Designing a minibinder against a cupredoxin domain

The target is a cupredoxin domain-containing protein from Pseudomonadota, possibly one domain of a longer chain. Its site combines loop residues (D46, I47, S71, L72, Q95 and V139 to G141) with helical ones, including V92, F99, H142, Q144 and A145.

Target sequence: MKHLLIASALMLASLSSVASPSHGYGFGAPAPASQATRTVEVKLKDIAFEPGSLKVKAGETVRFALVNEGSLPHEFNLGSKAMHVEHQKEMVAMQGKLFTGHGGHEHHADNTVLLQPGQRGELTWTFSESAPIEFACNVPGHYQAGMVGPLTIE

Starting binder: QKKFAKNAKNKKQQEIKERLKRGVLALIKDGGDKDKRDRLFERYDKADSLEEWDRIGIEILQA

Modelled complex:
């Protein structure tokens, strides 16, 4: 009994550890823009996204064409709610350095784009089957002010 | 015409001001310098631009 329980716990732990946090996202992976089958324009505003929700298909590669039409710095970040909560802690700690010219000061740029007012950017992603996630701005206070939208993977 | 457009813009900016203030309040942790935070909220309330609200909000979170 004890040996069977230990083996079962190890198998469950092994499955959990296969989802590597450094390169593995539960909702897919970054992809080259050349692999996208469609482009979706996302406008970032003070304190909103247009459109306010996104819908994609599992296995689909989408190029998000981003523009910050607001007067504040903003972020387009793909992730679960838990990922956004954790990222907000990092952004509070790094706010004065988020947009410096040093580059690479953020640890995880694969799923996020930071945009100054008027700036354009893009993010191309291949989606995997997953529970719904969110696209959000995690500049301190913006998520809580409602700068977040649902992204449904069908 | 001008009066209606100005009132709509002011109302939208005031709405954003209140949303950002609530967002900052939701992130505040227990502790820190309460007197400094109170002074920063007074500055926030007197400020009248998006950029000031965003910057002061960060100062509040770091107090």
């Amino acid at each position: 009994m004890k040996h069977l329980l230990i083996a079962s716990a190890l198998m469950l732990a092994s499955l959990s550890s296969v989802a590597s946090p450094s390169h593995g996202y539960g909702f897919g992976a970054p992809a080259p823009a050349s692999q996208a089958t469609r482009t979706v324009e996302v406008k970032l505003k003070d304190i909103a996204f247009e459109p306010g929700s996104l819908k994609v298909k599992a296995g689909e590669t989408v190029r998000f064409a981003l523009v910050n039409e607001g007067s504040l710095p903003h972020e387009f970040n793909l992730g679960s709610k838990a990922m956004h909560v954790e990222h907000q802690k990092e952004m509070v700690a790094m706010q004065g350095k988020l947009f410096t010219g040093h580059g690479g000061h953020e640890h995880h740029a694969d799923n996020t784009v930071l945009l100054q007012p008027g700036q354009r950017g893009e993010l191309t992603w291949t989606f995997s089957e997953s529970a719904p996630i969110e696209f959000a701005c995690n500049v301190p206070g913006h998520y809580q002010a409602g700068m977040v939208g649902p992204l449904t993977i069908e | 015409q001008k009066k209606f457009a100005k009132n709509a813009k002011n109302k939208k900016q005031q709405e954003i001001k209140e949303r950002l203030k609530r967002g900052v309040l939701a992130l505040i942790k227990d502790g820190g310098d309460k007197d400094k935070r109170d002074r920063l909220f007074e500055r926030y309330d007197k400020a009248d631009s998006l950029e000031e609200w965003d910057r002061i909000g960060i100062e509040i979170l770091q107090a």

The 63-residue binder faces the site with helices 1 and 3. All structures and binding outcomes here are computed, not measured. Each design is built on and compared with the template, the best design so far.

1. Does E51Q, in binder helix 3, help or harm binding? Prediction: Neither, really. The glutamate only grazes target L72, whereas the glutamine rests against it and hydrogen-bonds to target S71, including its backbone. Such bonds may do little more than replace bonds to water. The starting design remains the template.

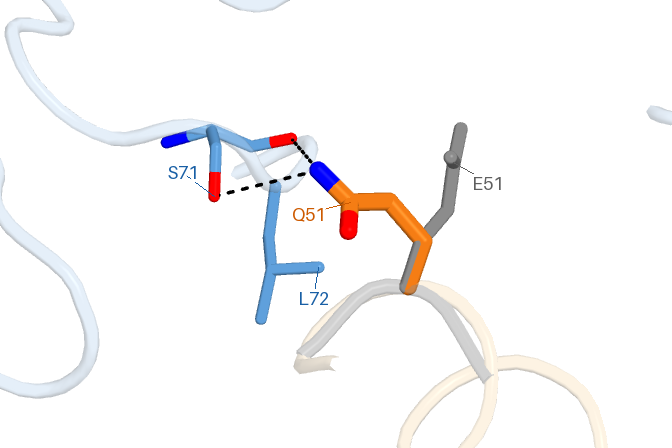
Binder change E51Q near target S71 and L72, with the old side chain gray, the new one orange and target residues blue. In every panel, a dashed line is a polar contact in that particular model; a bond that most other predictions lack is treated as absent in the text.

2. What does R19F, in helix 1, do to affinity for the target? Prediction: It lowers it sharply. Binder R19 lies against target I47 and A145 and hydrogen-bonds to their backbones. Phenylalanine keeps only the packing on A145. Its ring cannot donate a hydrogen bond, which suggests that this position needs a polar tip as well as a nonpolar stem. The change is dropped.

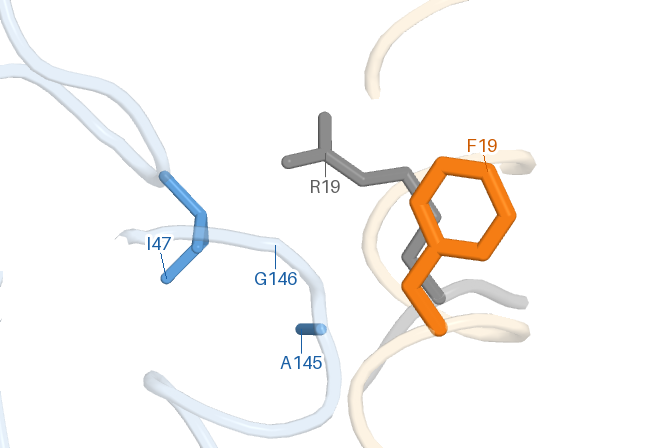
Binder change R19F with target I47, A145 and G146.

3. Following D54Y, in helix 3, how does the binder compare with the template? Prediction: It binds worse. Binder D54 touches target L72 and hydrogen-bonds to target H142. Tyrosine spreads over target L72, P73 and V139 but gives up the histidine bond. The extra nonpolar contact apparently does not repay that loss, and the template stands.

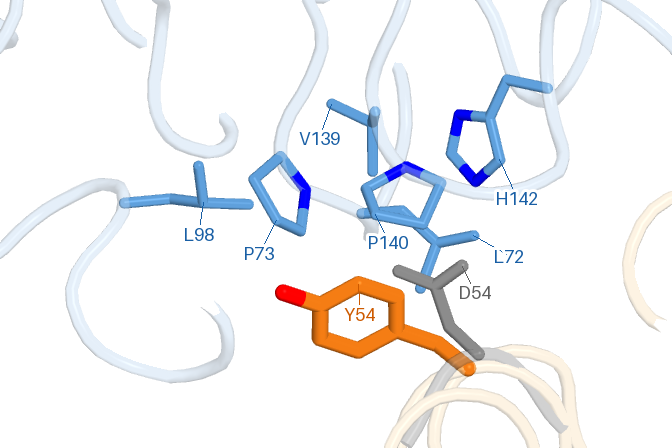
Binder change D54Y with target L72, P73, V139 and H142.

4. With L20M, G23Q, E51R and L61M, does the binder become less sticky toward the target? Prediction: Yes, much less. No reliable pose emerges. In the template, binder L20 rests on target I47 and binder L61 on target V92, while binder G23 skims target G141, Q144 and A145. A glutamine might crowd that last spot, but no single change can be blamed. All are discarded.

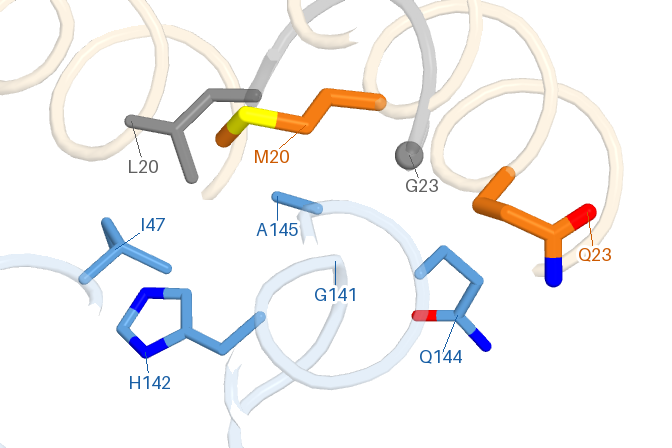
Binder changes L20M and G23Q with target I47, G141, Q144 and A145.

5. Is L61G, near the end of helix 3, a help or a harm to binding? Prediction: A large harm. The leucine sits against target V92, and glycine hardly reaches it. Removing the side chain takes away a hydrophobic contact, and glycine also tends to loosen helices, so either effect could contribute. The template keeps L61.

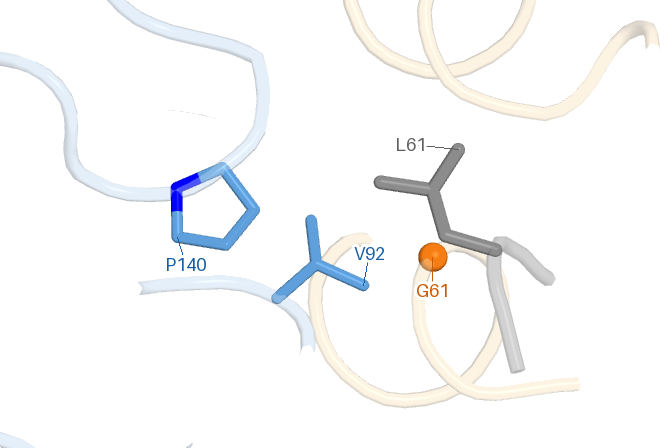
Binder change L61G with target V92 and P140.

6. How does L20Y, in helix 1, affect affinity? Prediction: It lowers it greatly. The leucine contacts target I47, but the tyrosine lies on target G141 and H142, and the pose shifts. Binder R19 loses its backbone bond to target I47, and binder A26 and L27 leave target Q144. Binder L27 now meets target V92 and binder L50 meets target I47, evidently without compensating. The ring is probably too bulky for the original fit, and L20 stays.

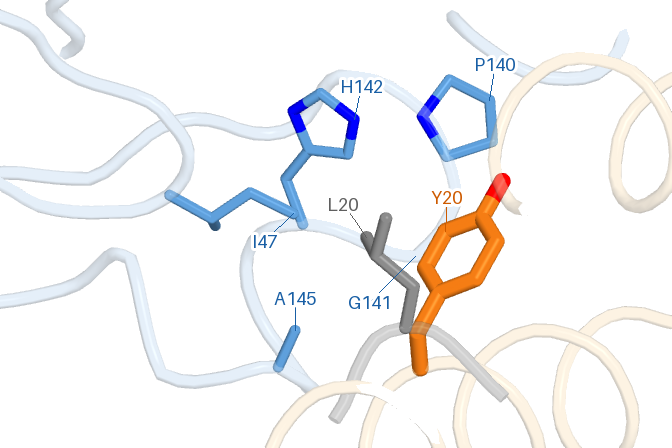
Binder change L20Y with target I47, G141 and H142.

7. After R19K, L27R, E51R and D54E, how does binding compare with the template's? Prediction: It is far worse. The model cannot place the binder with confidence, so there are no new contacts to explain the result. The set alters the binder residues that bond to target I47, A145 and H142, and puts a charge where binder L27 meets target P140 and Q144. It is set aside without a verdict on any one change.

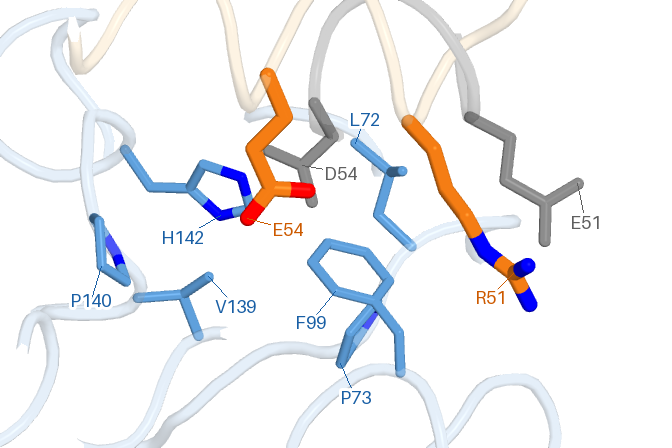
Binder changes D54E and E51R with target L72, F99, V139 and H142.

8. Do R19F, A26R, L27Q and E51S together make the binder less sticky? Prediction: Yes, by a wide margin. Binder R26 and Q27 gain hydrogen bonds to the backbones of target Q144 and G141, respectively, and binder L61 picks up target P140. However, binder F19 scarcely meets target A145, binder I58 leaves target Q95, and binder S51 remains marginal. R19F fares badly alone in design 2, so it is the likeliest cause and may mask any benefit from the others. The template is unchanged.

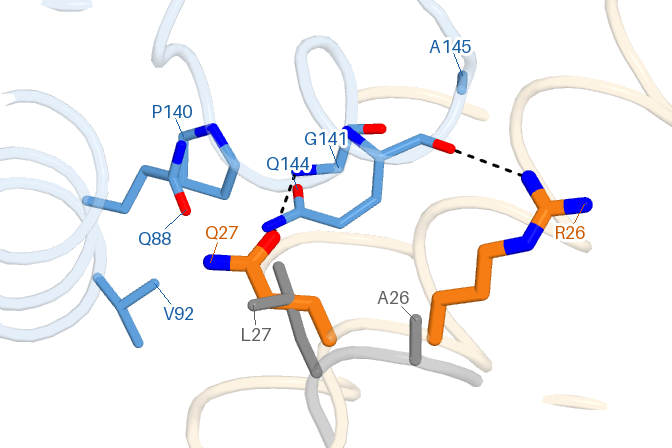
Binder changes L27Q and A26R with target P140, G141 and Q144.

9. Does L50R, in helix 3, help binding or harm it? Prediction: It helps. Binder L50 lies against target D46 and L72, placing a nonpolar group beside a carboxylate. Arginine preserves both contacts and adds a salt bridge to D46. Its long stem can do the leucine's packing while its tip pairs with the charge, which plausibly explains the gain. This design becomes the template.

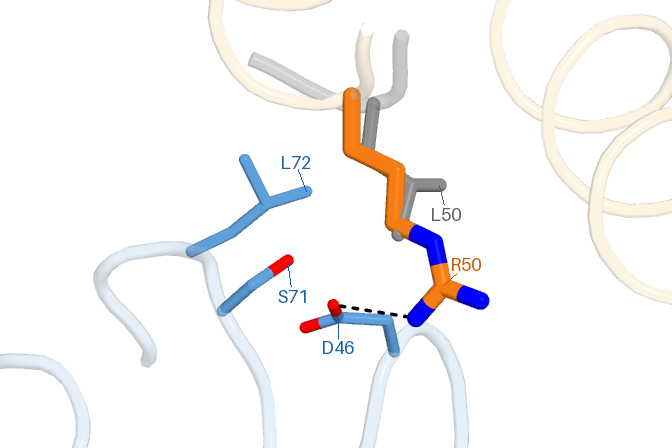
Binder change L50R with target D46, S71 and L72.

10. What do R19W, L20I, E51T and L61V do to affinity? Prediction: They lower it steeply. The binder adopts a different pose. Its W19 lies on target G141 and Q144 without the arginine's backbone bonds, and its I20 moves from target I47 and H142 to A145. Binder V61 meets target L72 instead of V92, while binder T51 finds no lasting partner. Several anchors seem to be lost at once, so their shares cannot be separated. The L50R template stays.

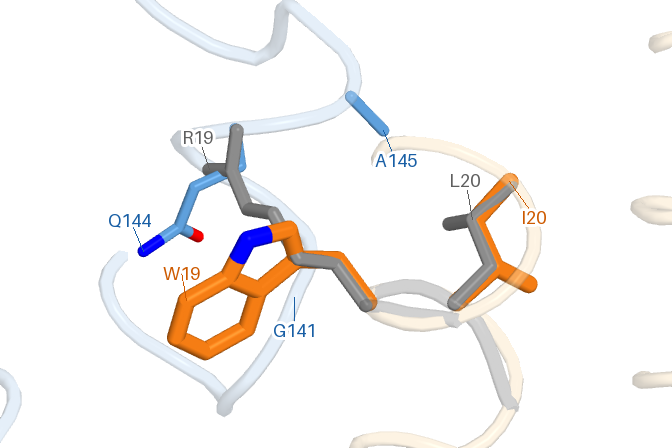
Binder changes R19W and L20I with target G141, Q144 and A145, the old binder laid onto the new pose.

11. With R19I, L20Y, R50Q and E51K, how does the binder measure up to the template? Prediction: It binds far worse. No dependable pose is found. Isoleucine cannot make binder R19's hydrogen bonds, glutamine cannot form binder R50's salt bridge with target D46, and L20Y is already unfavorable alone in design 6. Any of these could contribute, and none is kept.

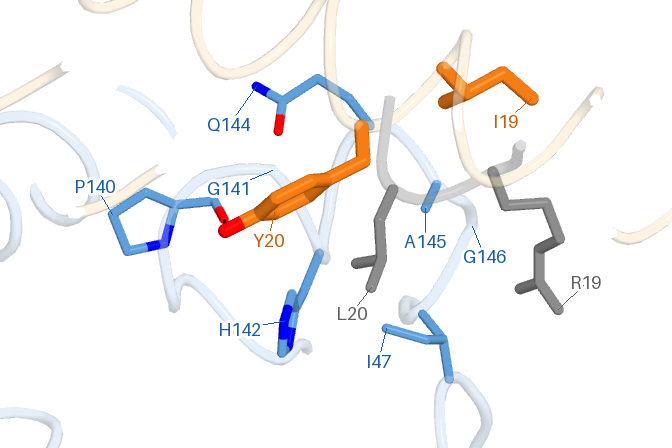
Binder changes L20Y and R19I with target I47, G141, H142 and A145.

12. Is the binder less sticky with R50V, E51Q, D54N and I58V, all in helix 3? Prediction: Yes, less sticky. Binder V50 still touches target D46 and L72, but the salt bridge is gone. The shorter binder V58 keeps target Q95 and loses F99 and P140, while binder L61 slips off target V92. Binder N54 retains the bond to target H142, and binder Q51 rests on target L72. Lost charge pairing and thinner packing are the likely costs, though neither is isolated here. The template holds.

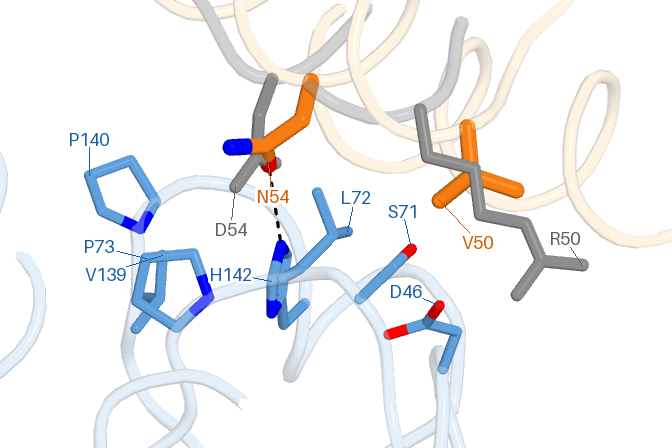
Binder changes D54N and R50V with target D46, L72 and H142.

13. Do K12R, R50M, L61P and Q62P help or harm binding? Prediction: They harm it severely. Binder M50 packs on target D46 and L72 without a salt bridge. Binder P61 only brushes target V92 and Q95, and binder I58 loses Q95, although binder P62 meets target A93 and Q95. Position 12, marginal before, has no stable contact. Prolines lack the backbone NH that helices rely on, so the pair may distort the end of helix 3. The set is dropped.

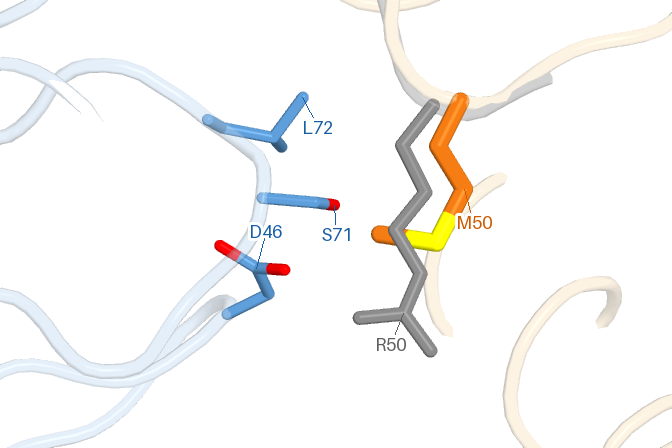
Binder change R50M with target D46, S71 and L72.

14. What happens to affinity with G23H, V24L, I58L and L61V? Prediction: It falls sharply. The binder has no convincing pose. In the template, binder G23 and V24 lightly touch target G141, so larger residues might push helix 1 away. The other changes reshape the binder's contacts with target V92, Q95, F99 and P140. The cause remains unresolved, and the template is retained.

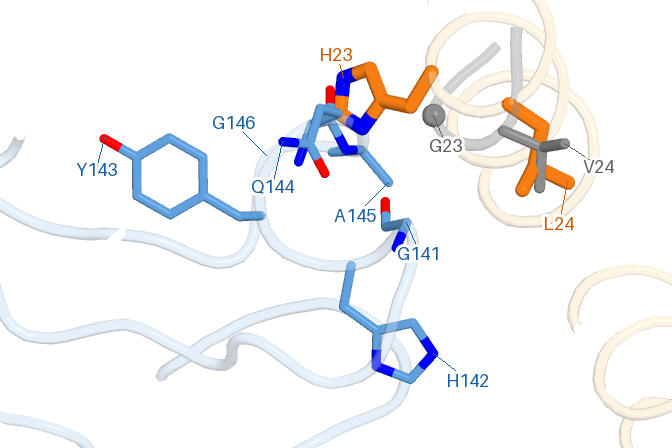
Binder changes G23H and V24L with target G141, Q144 and A145, the variant laid onto the earlier design's pose.

15. Following R19K, A26E, L27Q and D54Q, how does the binder compare with the template? Prediction: It binds better. Binder Q54 keeps the hydrogen bond to target H142, adds one to the backbone of P140, and extends its packing from L72 and H142 to F99 and V139. Binder Q27 trades contact with target P140 for a bond to the G141 backbone and, like binder E26, lies against target Q144. Binder K19 holds the backbone bond to target I47, though not to A145. Elsewhere, binder E51 and R55 gain target F99 and binder L20 gains target G141. Binder I58 leaves target Q95, and binder R50 stops packing on target D46 but keeps the salt bridge. The glutamines' added bonds offer a plausible explanation, but the credit belongs to the set, which is carried forward as the template.

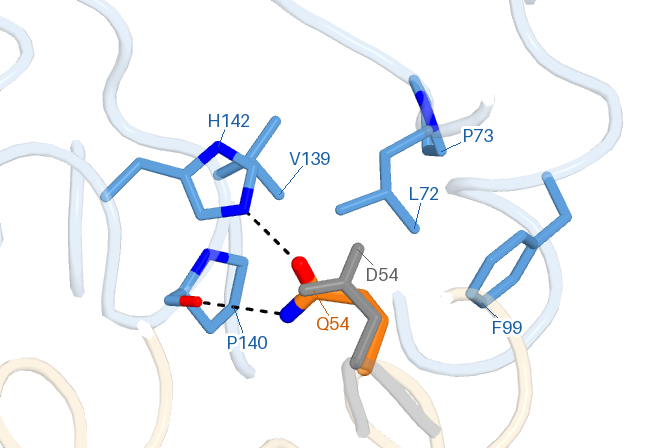
Binder change D54Q with target L72, F99, V139, P140 and H142.

16. With K19A, R50E, I58G and L61F, does the binder lose stickiness? Prediction: Yes, a great deal. No trustworthy pose results. Alanine cannot make binder K19's bond to target I47, and binder E50 would face the like charge of target D46. Glycine removes binder I58's packing on target F99 and P140, while phenylalanine adds bulk near target V92. These liabilities cannot be told apart, and the template stays.

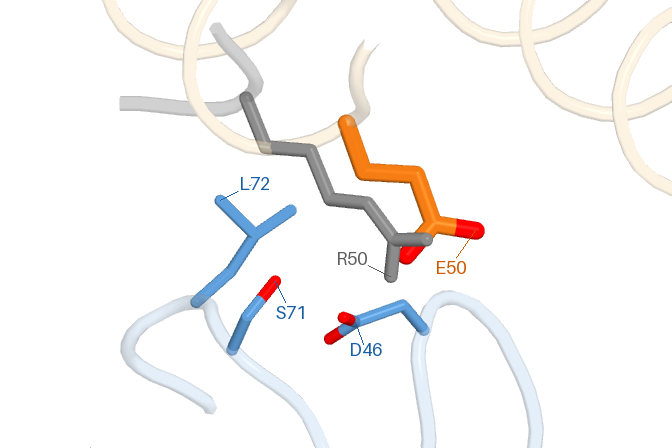
Binder change R50E with target D46, S71 and L72.

The best overall is design 15, which carries R19K, A26E, L27Q, L50R and D54Q. It is predicted to bind better than the start, and its interface is modelled with confidence.

Final binder: QKKFAKNAKNKKQQEIKEKLKRGVLEQIKDGGDKDKRDRLFERYDKADSREEWQRIGIEILQA

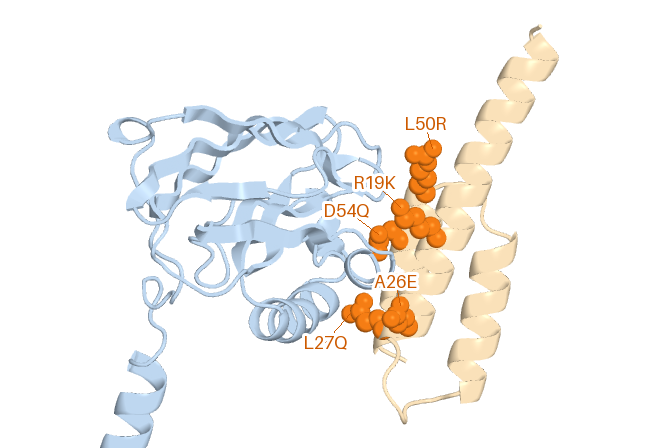
The final complex, with the target pale blue, the binder pale orange and side chains that differ from the start as orange spheres.

For this target, the predictions favor long side chains that both pack and make polar contacts. Binder position 50 does best with arginine, paired with target D46 and resting on L72. Position 19 suits arginine or, in the final combination, lysine, bonded to the target I47 backbone. Position 54 favors a polar partner for target H142, with glutamine also reaching the P140 backbone. Glutamine at 27, bonded to target G141, belongs to the best set but is not tested alone.

Around these, the predictions favor aliphatic packing: binder L20 on target I47, binder I58 on target F99 and P140, and binder L61 on target V92. They disfavor the aromatic rings tried at 19, 20 and 54, and glycine at 61. On weaker evidence from combined changes, they also argue against enlarging binder G23, shrinking I58, removing the positive charge at 50 or placing prolines in helix 3.